The target is a DUF3284 domain-containing protein from Streptococcus.

Target sequence: MKVTRIGTVPIARLFETLLRSLQADYQENTGELLELQELQAGLTYIKQFGDKNQHSVGVKVLELQEPSLYRVHFQSNRGDEFITYECQALNQEETQVSYAYDFVAKDWFGKANHFLMSKLLTKSLERQFDAQLQALIRHAQEQEE

Starting binder sequence: QIPYFDPEPMHILAYYLSVFDHDHDHDHDHDHKEKLIKVLEKMMKEYKWYIKHDPRKKEVAEIGLEDTKKAYKELTQ

Structure prediction before any mutation:
């Protein structure tokens, strides 16, 4: 599943916002601050979440090619989730950014009789991913450096 | 604060659909509707928790809650 937007923000600034988000997440979960240049493909850490940090997921940065590609794998007992950001400069002030989400479980779409749940899956995920992409663009536009 | 762009609120939908698929064994027609209602109620609780406790994920969770409420309403009318 993939959503695309054009943001009025330079590509380098948008991609730096992604890198700073990774840096902050790494620090929050490990206690260590990495420099932006130390964020590379192959980086791994354990991320905890939930109201009591009772859930954990293994994080692995699969691809990090500044300023155009960021791909991350999240592994848990629920399955494997893949997030891909792709950025393309349209000009000096505008960037096309795509957010792709892939969930590899034992076919979580395959068997549900799905009048209600299929409506949630097809529209709600798209709306949620679009909101996340818009949030990234807004933060990049508001970030001072 | 820099928001964390990860799947936490969005995985609620994926997780509960996955759990529902594993539990969907065609035992009883009445049980299917009751299972769907319970799943939707749990999903609403999780989205509400994110809305209340995590400003970074609130906007995404509000969308999930809105859509889950619609499905719940359609099922229980």
């Amino acid at each position: 599943m993939k959503v695309t937007r054009i943001g009025t923000v330079p590509i380098a600034r948008l991609f730096e916002t992604l890198l700073r988000s990774l840096q902050a997440d790494y620090q929050e979960n490990t206690g260590e601050l990495l420099e932006l240049q130390e964020l590379q493909a192959g980086l791994t850490y354990i991320k905890q979440f939930g109201d009591k940090n009772q859930h954990s997921v293994g994080v692995k940065v699969l691809e990090l090619q500044e300023p155009s590609l960021y791909r991350v794998h999240f592994q848990s007992n629920r399955g494997d989730e893949f997030i891909t950001y792709e950025c393309q400069a349209l000009n000096q002030e505008e960037t096309q950014v795509s957010y792709a989400y892939d969930f590899v479980a034992k076919d979580w779409f395959g068997k549900a009789n799905h009048f209600l749940m299929s409506k949630l899956l097809t529209k709600s995920l798209e709306r949620q991913f679009d909101a996340q992409l818009q949030a990234l663009i807004r933060h990049a536009q508001e970030q001072e450096e | 604060q820099i928001p964390y762009f990860d799947p936490e609120p969005m995985h609620i939908l994926a997780y509960y659909l996955s759990v529902f698929d594993h539990d969907h064994d065609h035992d009883h027609d009445h049980d299917h509707k009751e299972k769907l209602i319970k799943v939707l109620e749990k999903m609403m609780k999780e989205y509400k928790w994110y809305i209340k406790h995590d400003p970074r994920k609130k906007e995404v969770a509000e969308i999930g809650l809105e859509d889950t409420k619609k499905a719940y309403k359609e099922l229980t009318q």

All structures and effects on binding described here are computed predictions, not measurements.

## Variant 1

The binder replacements Pro3Asp, Phe5Met, Leu13Lys and Leu36Phe reduce predicted binding relative to the starting design, which remains the reference. The pose shifts. Asp3 loses proline's contacts with target Ser21 and His139, Met5 retains only Ser21 among phenylalanine's partners, and Lys13 leaves target Leu125. Lost nonpolar packing probably outweighs the contact Phe36 adds with target Leu120.

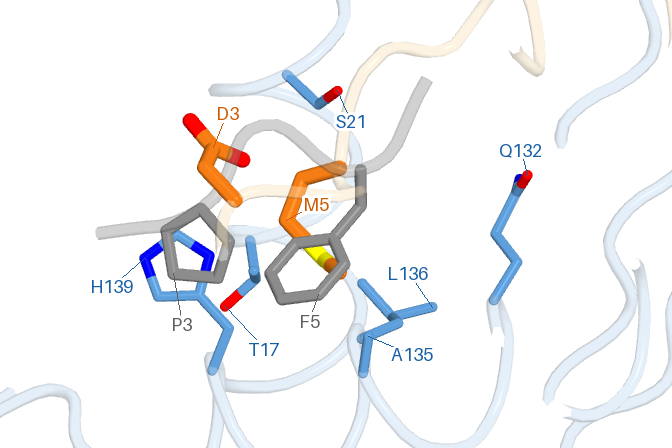
Phe5Met and Pro3Asp near target Ser21, Ala135 and His139, with the old binder overlaid on the new pose (old side chains gray, new orange, target blue). Throughout, dashed lines are the polar contacts of just the one model drawn; the text counts only contacts that most of the models share.

## Variant 2

With Tyr15Phe, Phe20Leu and Gly64Leu, computed binding goes down. In the first helix, Phe15 adds target His55 to its Arg78 contact, and Leu20 lies against target Asn113 instead of Ala112. Leu64, like glycine, only grazes the target. Binder Leu13 loses target Leu125, but these small changes offer no clear explanation.

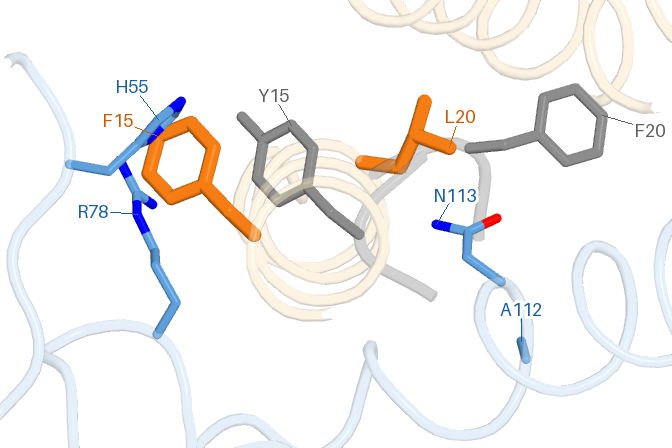
Phe20Leu and Tyr15Phe with target His55, Arg78, Ala112 and Asn113.

## Variant 3

Pro3Ser, Phe5Tyr, Arg56Met and Glu66Arg leave predicted binding essentially unchanged, and the reference stays. Ser3 makes little contact, while Tyr5 forms a backbone hydrogen bond with target Tyr85. The third helix loses salt bridges to target Glu28 and Arg127, and Arg66 now faces a like charge. Either these bridges matter little or another replacement compensates.

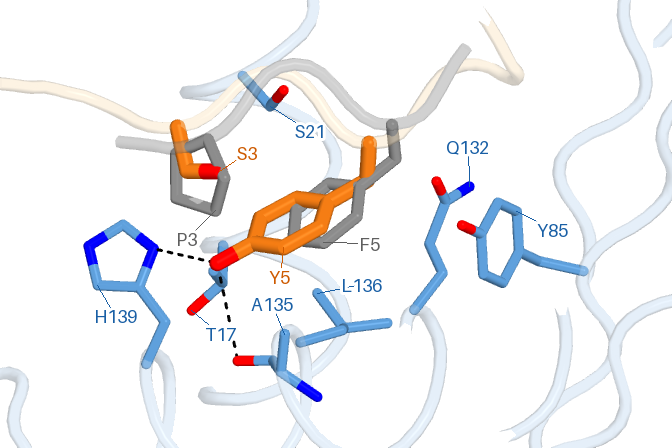
Phe5Tyr and Pro3Ser near target Ser21, Tyr85 and His139.

## Variant 4

The variant carrying Leu17Tyr, Val39Ile and Ile63Phe is a poorer predicted binder. Tyr17 keeps target Met117, adds Trp108 and Leu121, and hydrogen bonds to Ser118. Phe63 trades target Gln128 for Ala131, and position 39 stays off the interface. The larger rings may disturb the fit elsewhere, since binder Tyr4 and Glu8 lose polar links to target Glu28 and Lys47.

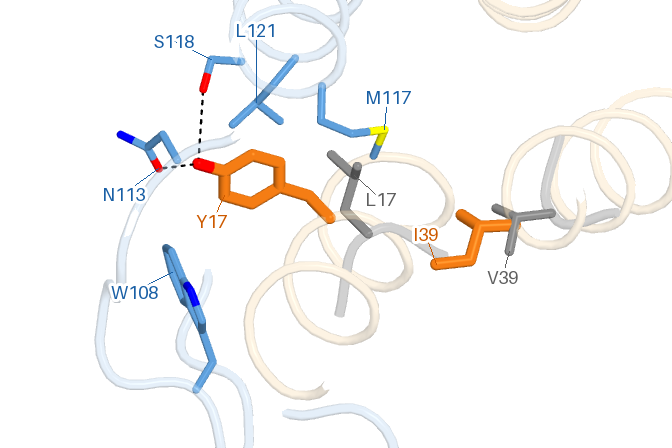
Leu17Tyr and Val39Ile, with target Trp108, Met117, Ser118 and Leu121.

## Variant 5

Tyr4Trp, Asp21Trp and Asp67Asn are predicted to weaken binding greatly. Trp4 loses tyrosine's hydrogen bond to target Glu28, and neutral Asn67 cannot keep the salt bridge to target Arg127. Trp21 gains packing against target Phe109 and Asn113, which apparently does not make up for the lost polar pairs.

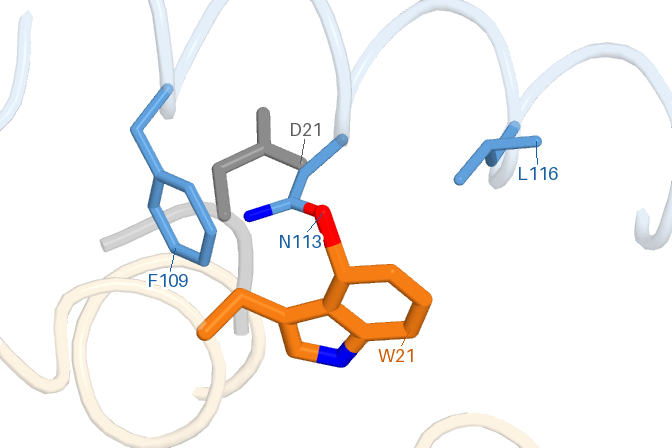
Asp21Trp near target Phe109, Asn113 and Leu116, with the old binder overlaid on the new pose.

## Variant 6

Met10Ala, Ala14Val and Gly64Ala improve predicted binding, and this variant becomes the reference. Ala10 keeps target Phe129 and exchanges Tyr99 and Gln128 for Tyr101. One turn along, Val14 adds target Trp108 to its Phe103 contact. Redistributing bulk may seat the first helix better on this aromatic surface. Ala64 makes almost no contact but could stabilize the third helix, as alanine generally does relative to glycine.

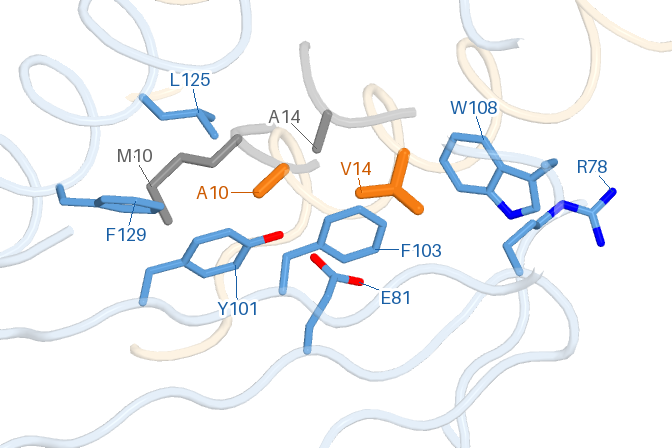
Met10Ala and Ala14Val with target Tyr101, Phe103, Trp108 and Phe129.

## Variant 7

Computed binding falls sharply with Pro7Leu, Ile63Glu and Glu74Met. In the reference, Pro7 rests on target Phe74, Ile83 and Tyr101, Ile63 lies against target Arg127 and Gln128, and Glu74 pairs with target Lys119. The variant cannot be placed reliably on the target, so its contacts cannot explain the drop.

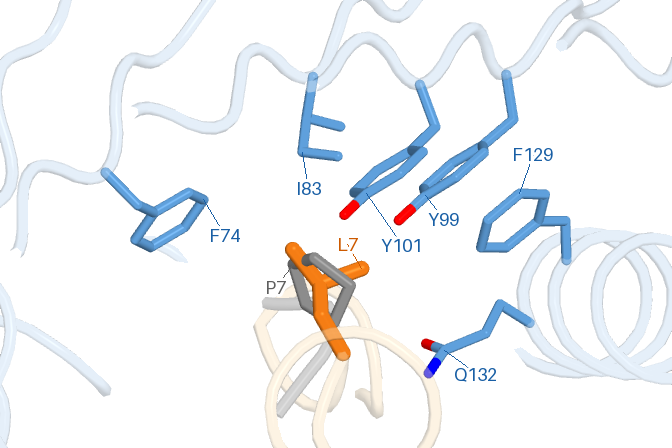
Pro7Leu with target Phe74, Ile83 and Tyr101.

## Variant 8

Tyr4Asp, Glu46Lys and Glu74Lys make the modelled interaction much weaker. Asp4 gives up tyrosine's packing and hydrogen bonds with target Asp25 and Lys47. Lys46 removes a like-charge pairing with target Asp51 but loses the hydrogen bond to Gln54, and Lys74 loses the bridge to target Lys119. The pose shifts and the binder's first two residues lose contacts, suggesting a loosened N-terminal loop.

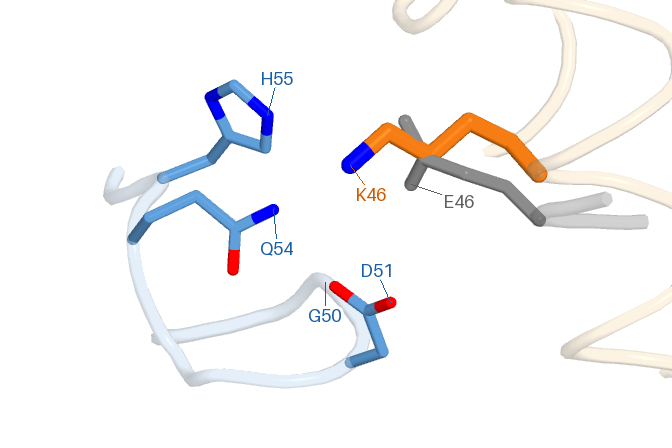
Glu46Lys with target Asp51, Gln54 and His55.

## Variant 9

After Gln1Leu, Phe5Arg, Pro7Ala and Lys45Glu, predicted binding is about the same, and the reference is retained. Leu1 preserves a backbone hydrogen bond to target His139. Arg5 packs against target Ser21, Leu22 and Tyr70 as phenylalanine did, and adds a salt bridge to Asp25 and a hydrogen bond to Tyr45, so this pocket appears to accept polar groups. Ala7 touches only target Phe129, and Glu45 swaps one like-charge neighbor for another.

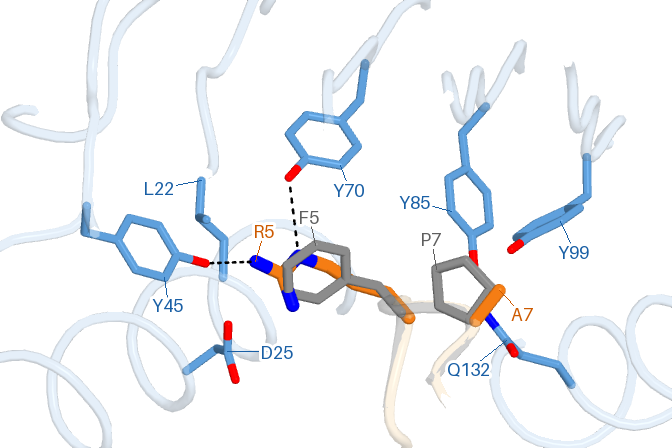
Phe5Arg and Pro7Ala with target Leu22, Asp25, Tyr45 and Tyr70.

## Variant 10

Pro3Glu, Glu8Phe and Val60Ile give a far poorer predicted binder. Glu3 loses proline's hold on target Ser21, Ala135 and His139. Phe8 reaches target Val72 and Phe74 but forfeits the Lys47 salt bridge, while Ile60 trades target Gln132 for Ala131. The pose shifts, possibly because the loop and the start of the first helix both lose attachments.

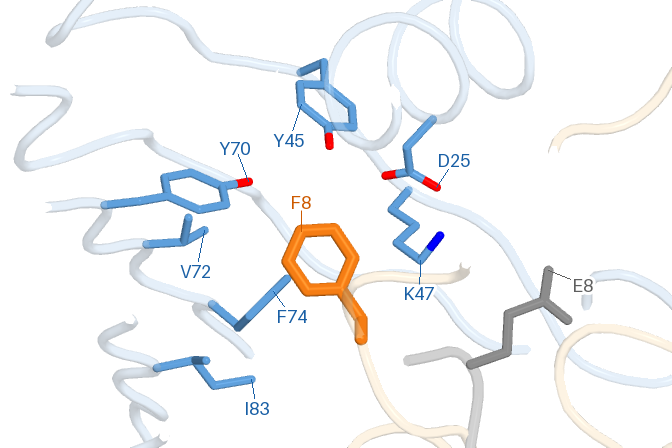
Glu8Phe near target Lys47, Val72 and Phe74, with the old binder overlaid on the new pose.

## Variant 11

Predicted binding is reduced by Pro3Ser, Phe5Trp, Glu66Met and Glu74Ala. Trp5 packs broadly, reaching target Tyr45, Val59 and Val72, but Ser3 retains little of proline's contact. Met66 and Ala74 remove salt bridges to target Arg127 and Lys119. Because other replacements accompany it, tryptophan's own effect is unresolved.

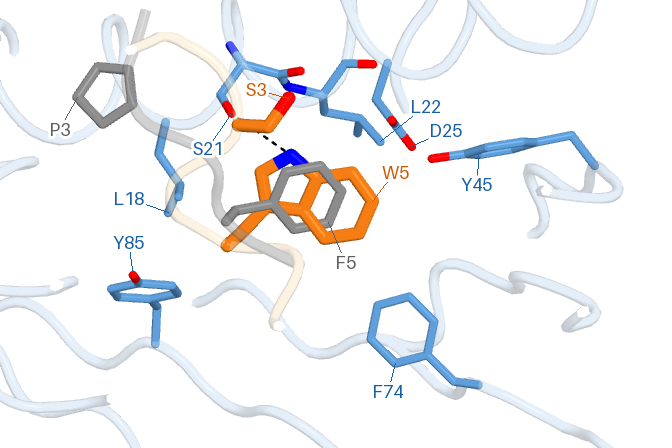
Phe5Trp and Pro3Ser with target Ser21, Leu22, Tyr45 and Phe74.

## Variant 12

The modelled interaction gets stronger with Phe5Tyr, Pro7Ser, Leu13Met and His32Arg, making this the new reference. Tyr5 packs among target Leu18, Leu22, Phe74 and Tyr85 and adds hydrogen bonds to Tyr45 and Tyr70. Ser7 exchanges proline's packing for hydrogen bonds with target Gln128 and Gln132. Met13 keeps target Leu121 and gains Ser124 in place of Leu120 and Leu125, while Arg32 stays off the interface. The polar network plausibly helps, though Tyr5 brought no net gain in variant 3 and may depend on its neighbors.

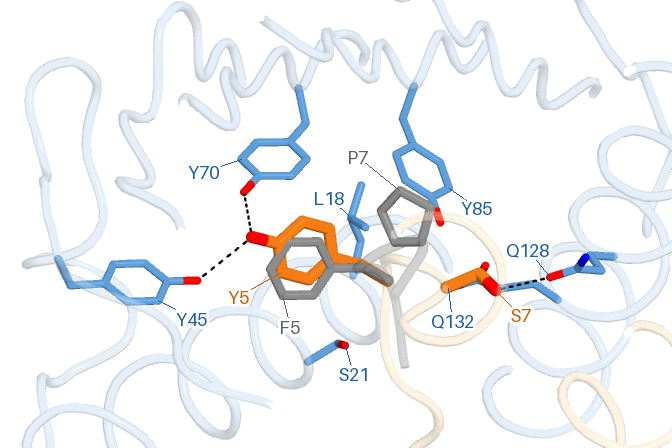
Phe5Tyr and Pro7Ser with target Tyr45, Tyr70, Gln128 and Gln132.

## Variant 13

Pro3Lys, Tyr16Ile and Trp49Tyr are predicted to weaken binding. Ile16 and Tyr49 keep their respective target partners, His55 and Asp51. Lys3 abandons target Ala135, Leu136 and His139 for salt bridges with Asp25 and Glu28, close to the positive Lys47. Binder Ile2 also loses packing, suggesting that the new charge pairs come at the cost of the loop's fit.

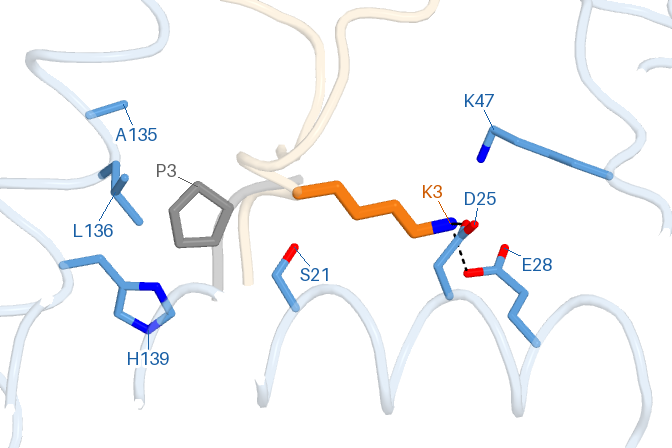
Pro3Lys with target Asp25, Glu28, Lys47 and His139.

## Variant 14

Computed binding goes down with Tyr5Phe, Asp6His and Ser18Val. Lacking the hydroxyl, Phe5 loses the hydrogen bonds to target Tyr45 and Tyr70, along with much of its packing. His6 keeps target Phe74 but loses the Lys47 salt bridge, and Val18 still contacts target Phe103. Either loop replacement could account for the decline.

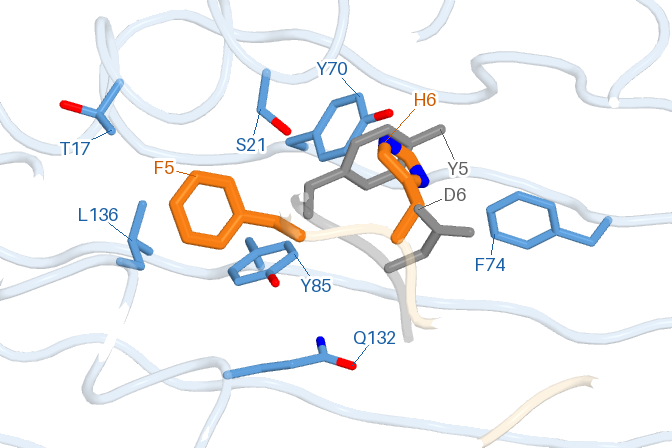
Tyr5Phe and Asp6His with target Ser21, Tyr70, Phe74 and Tyr85.

## Variant 15

Ile12Gly, Val14Gln, His22Asn and Leu36Asn greatly reduce predicted binding, and the pose shifts. Gly12 loses target Phe49 and His55 and may destabilize the first helix. Gln14 loses target Leu125 and brings an amide against Tyr101, Phe103 and Met117. Asn36 moves from target Met117 to Leu116, while position 22 remains peripheral. Removing three hydrophobic side chains from a largely nonpolar interface is the likely cause.

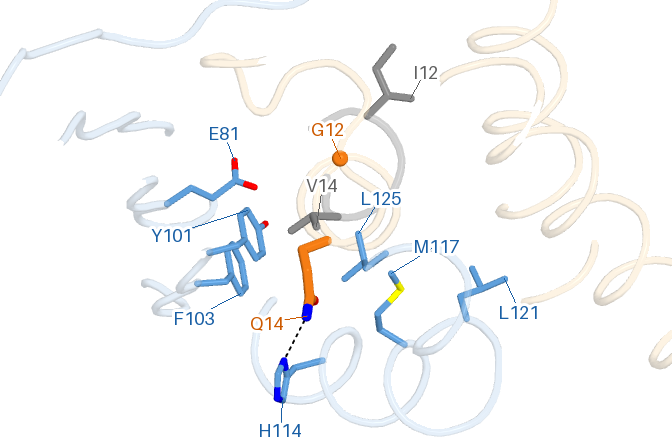
Val14Gln and Ile12Gly with target Tyr101, Phe103, Met117 and Leu125.

## Variant 16

With Arg56Ala, Glu59Asp and Asp67Leu, the modelled interaction becomes far weaker. These third-helix replacements break salt bridges to target Glu28, Arg138 and Arg127, respectively, and Leu67 also loses the hydrogen bond to target Ser124. Variant 3 tolerated losing Arg56, whereas variant 5 also lost Asp67 and fell steeply. This implicates Asp67 without isolating it.

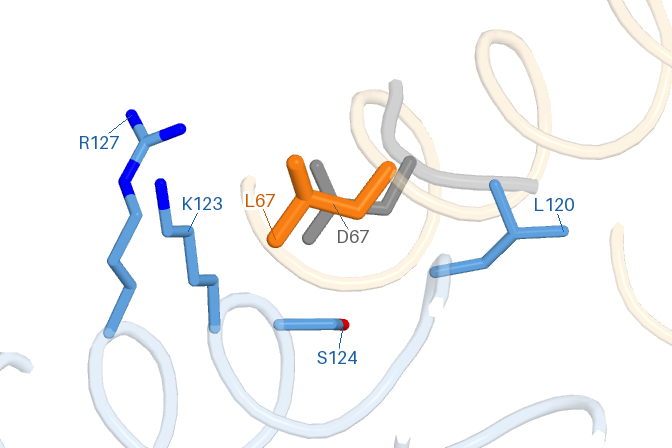
Asp67Leu with target Lys123, Ser124 and Arg127.

## Variant 17

The combination of Tyr5Lys, Ser7Ala and Ala64Leu is a much poorer predicted binder. Lys5 pairs with target Asp25 but loses the aromatic packing and the hydrogen bonds to Tyr45 and Tyr70. Ala7 no longer bonds to target Gln128 or Gln132, while Leu64 now presses on target Ser124 and Gln128. Arg5 with Ala7 was tolerated in variant 9, so a less filled pocket or crowding at position 64 is a likelier explanation than positive charge.

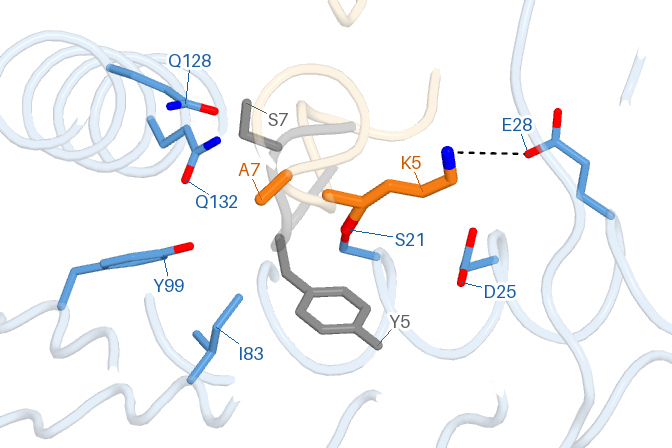
Tyr5Lys and Ser7Ala with target Ser21, Asp25, Gln128 and Gln132.

## Variant 18

Glu8Pro, His11Asn, Lys45Arg and Ala71Val lower computed binding. Pro8 loses the salt bridge to target Lys47, and the shorter Asn11 loses target Phe74 and the hydrogen bond to Glu81, leaving both residues touching only target Phe49. Arg45 makes no lasting contact, and Val71 keeps target Leu120. A looser hold on the target's strands probably explains the result.

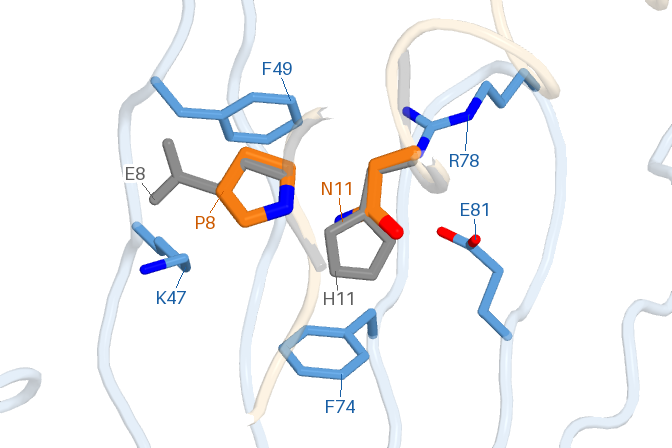
His11Asn and Glu8Pro with target Lys47, Phe49, Phe74 and Glu81.

## Final design and target preferences

The best design is variant 12, a far better predicted binder than the start, with a confidently modelled interface. It carries Met10Ala, Ala14Val and Gly64Ala from variant 6, plus Phe5Tyr, Pro7Ser, Leu13Met and His32Arg.

Final binder sequence: QIPYYDSEPAHIMVYYLSVFDHDHDHDHDHDRKEKLIKVLEKMMKEYKWYIKHDPRKKEVAEIALEDTKKAYKELTQ

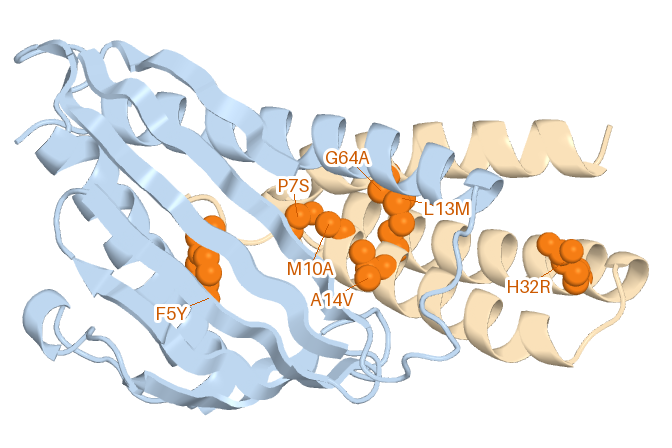
The final complex, with the target pale blue, the binder pale orange and side chains that differ from the start as orange spheres.

Every variant combines replacements, so preferences at single positions are inferences. In the binder's N-terminal loop, the predictions favor Pro3 against target Ala135 and His139, Tyr4 beside target Glu28, and small, polar Ser7 near target Gln128 and Gln132. Position 5 appears to need a large side chain that both packs and bonds in the pocket lined by target Leu22, Tyr45 and Tyr70. Tyrosine occupies it in the best design, and arginine is tolerated.

Along the binder's first helix, the predictions favor small Ala10, hydrogen-bonding His11, and hydrophobic residues at 12, 13, 14 and 17, facing target Phe49, Phe103, Met117, Leu121 and Leu125. Leu36 adds nonpolar contact from the second helix. Acidic residues suit binder positions 6 and 8, beside target Lys47, and position 67, beside target Arg127.

The predictions disfavor charge at binder position 3, leucine at 64, polar residues or glycine in the hydrophobic patch, and added bulk gained at the expense of established polar contacts.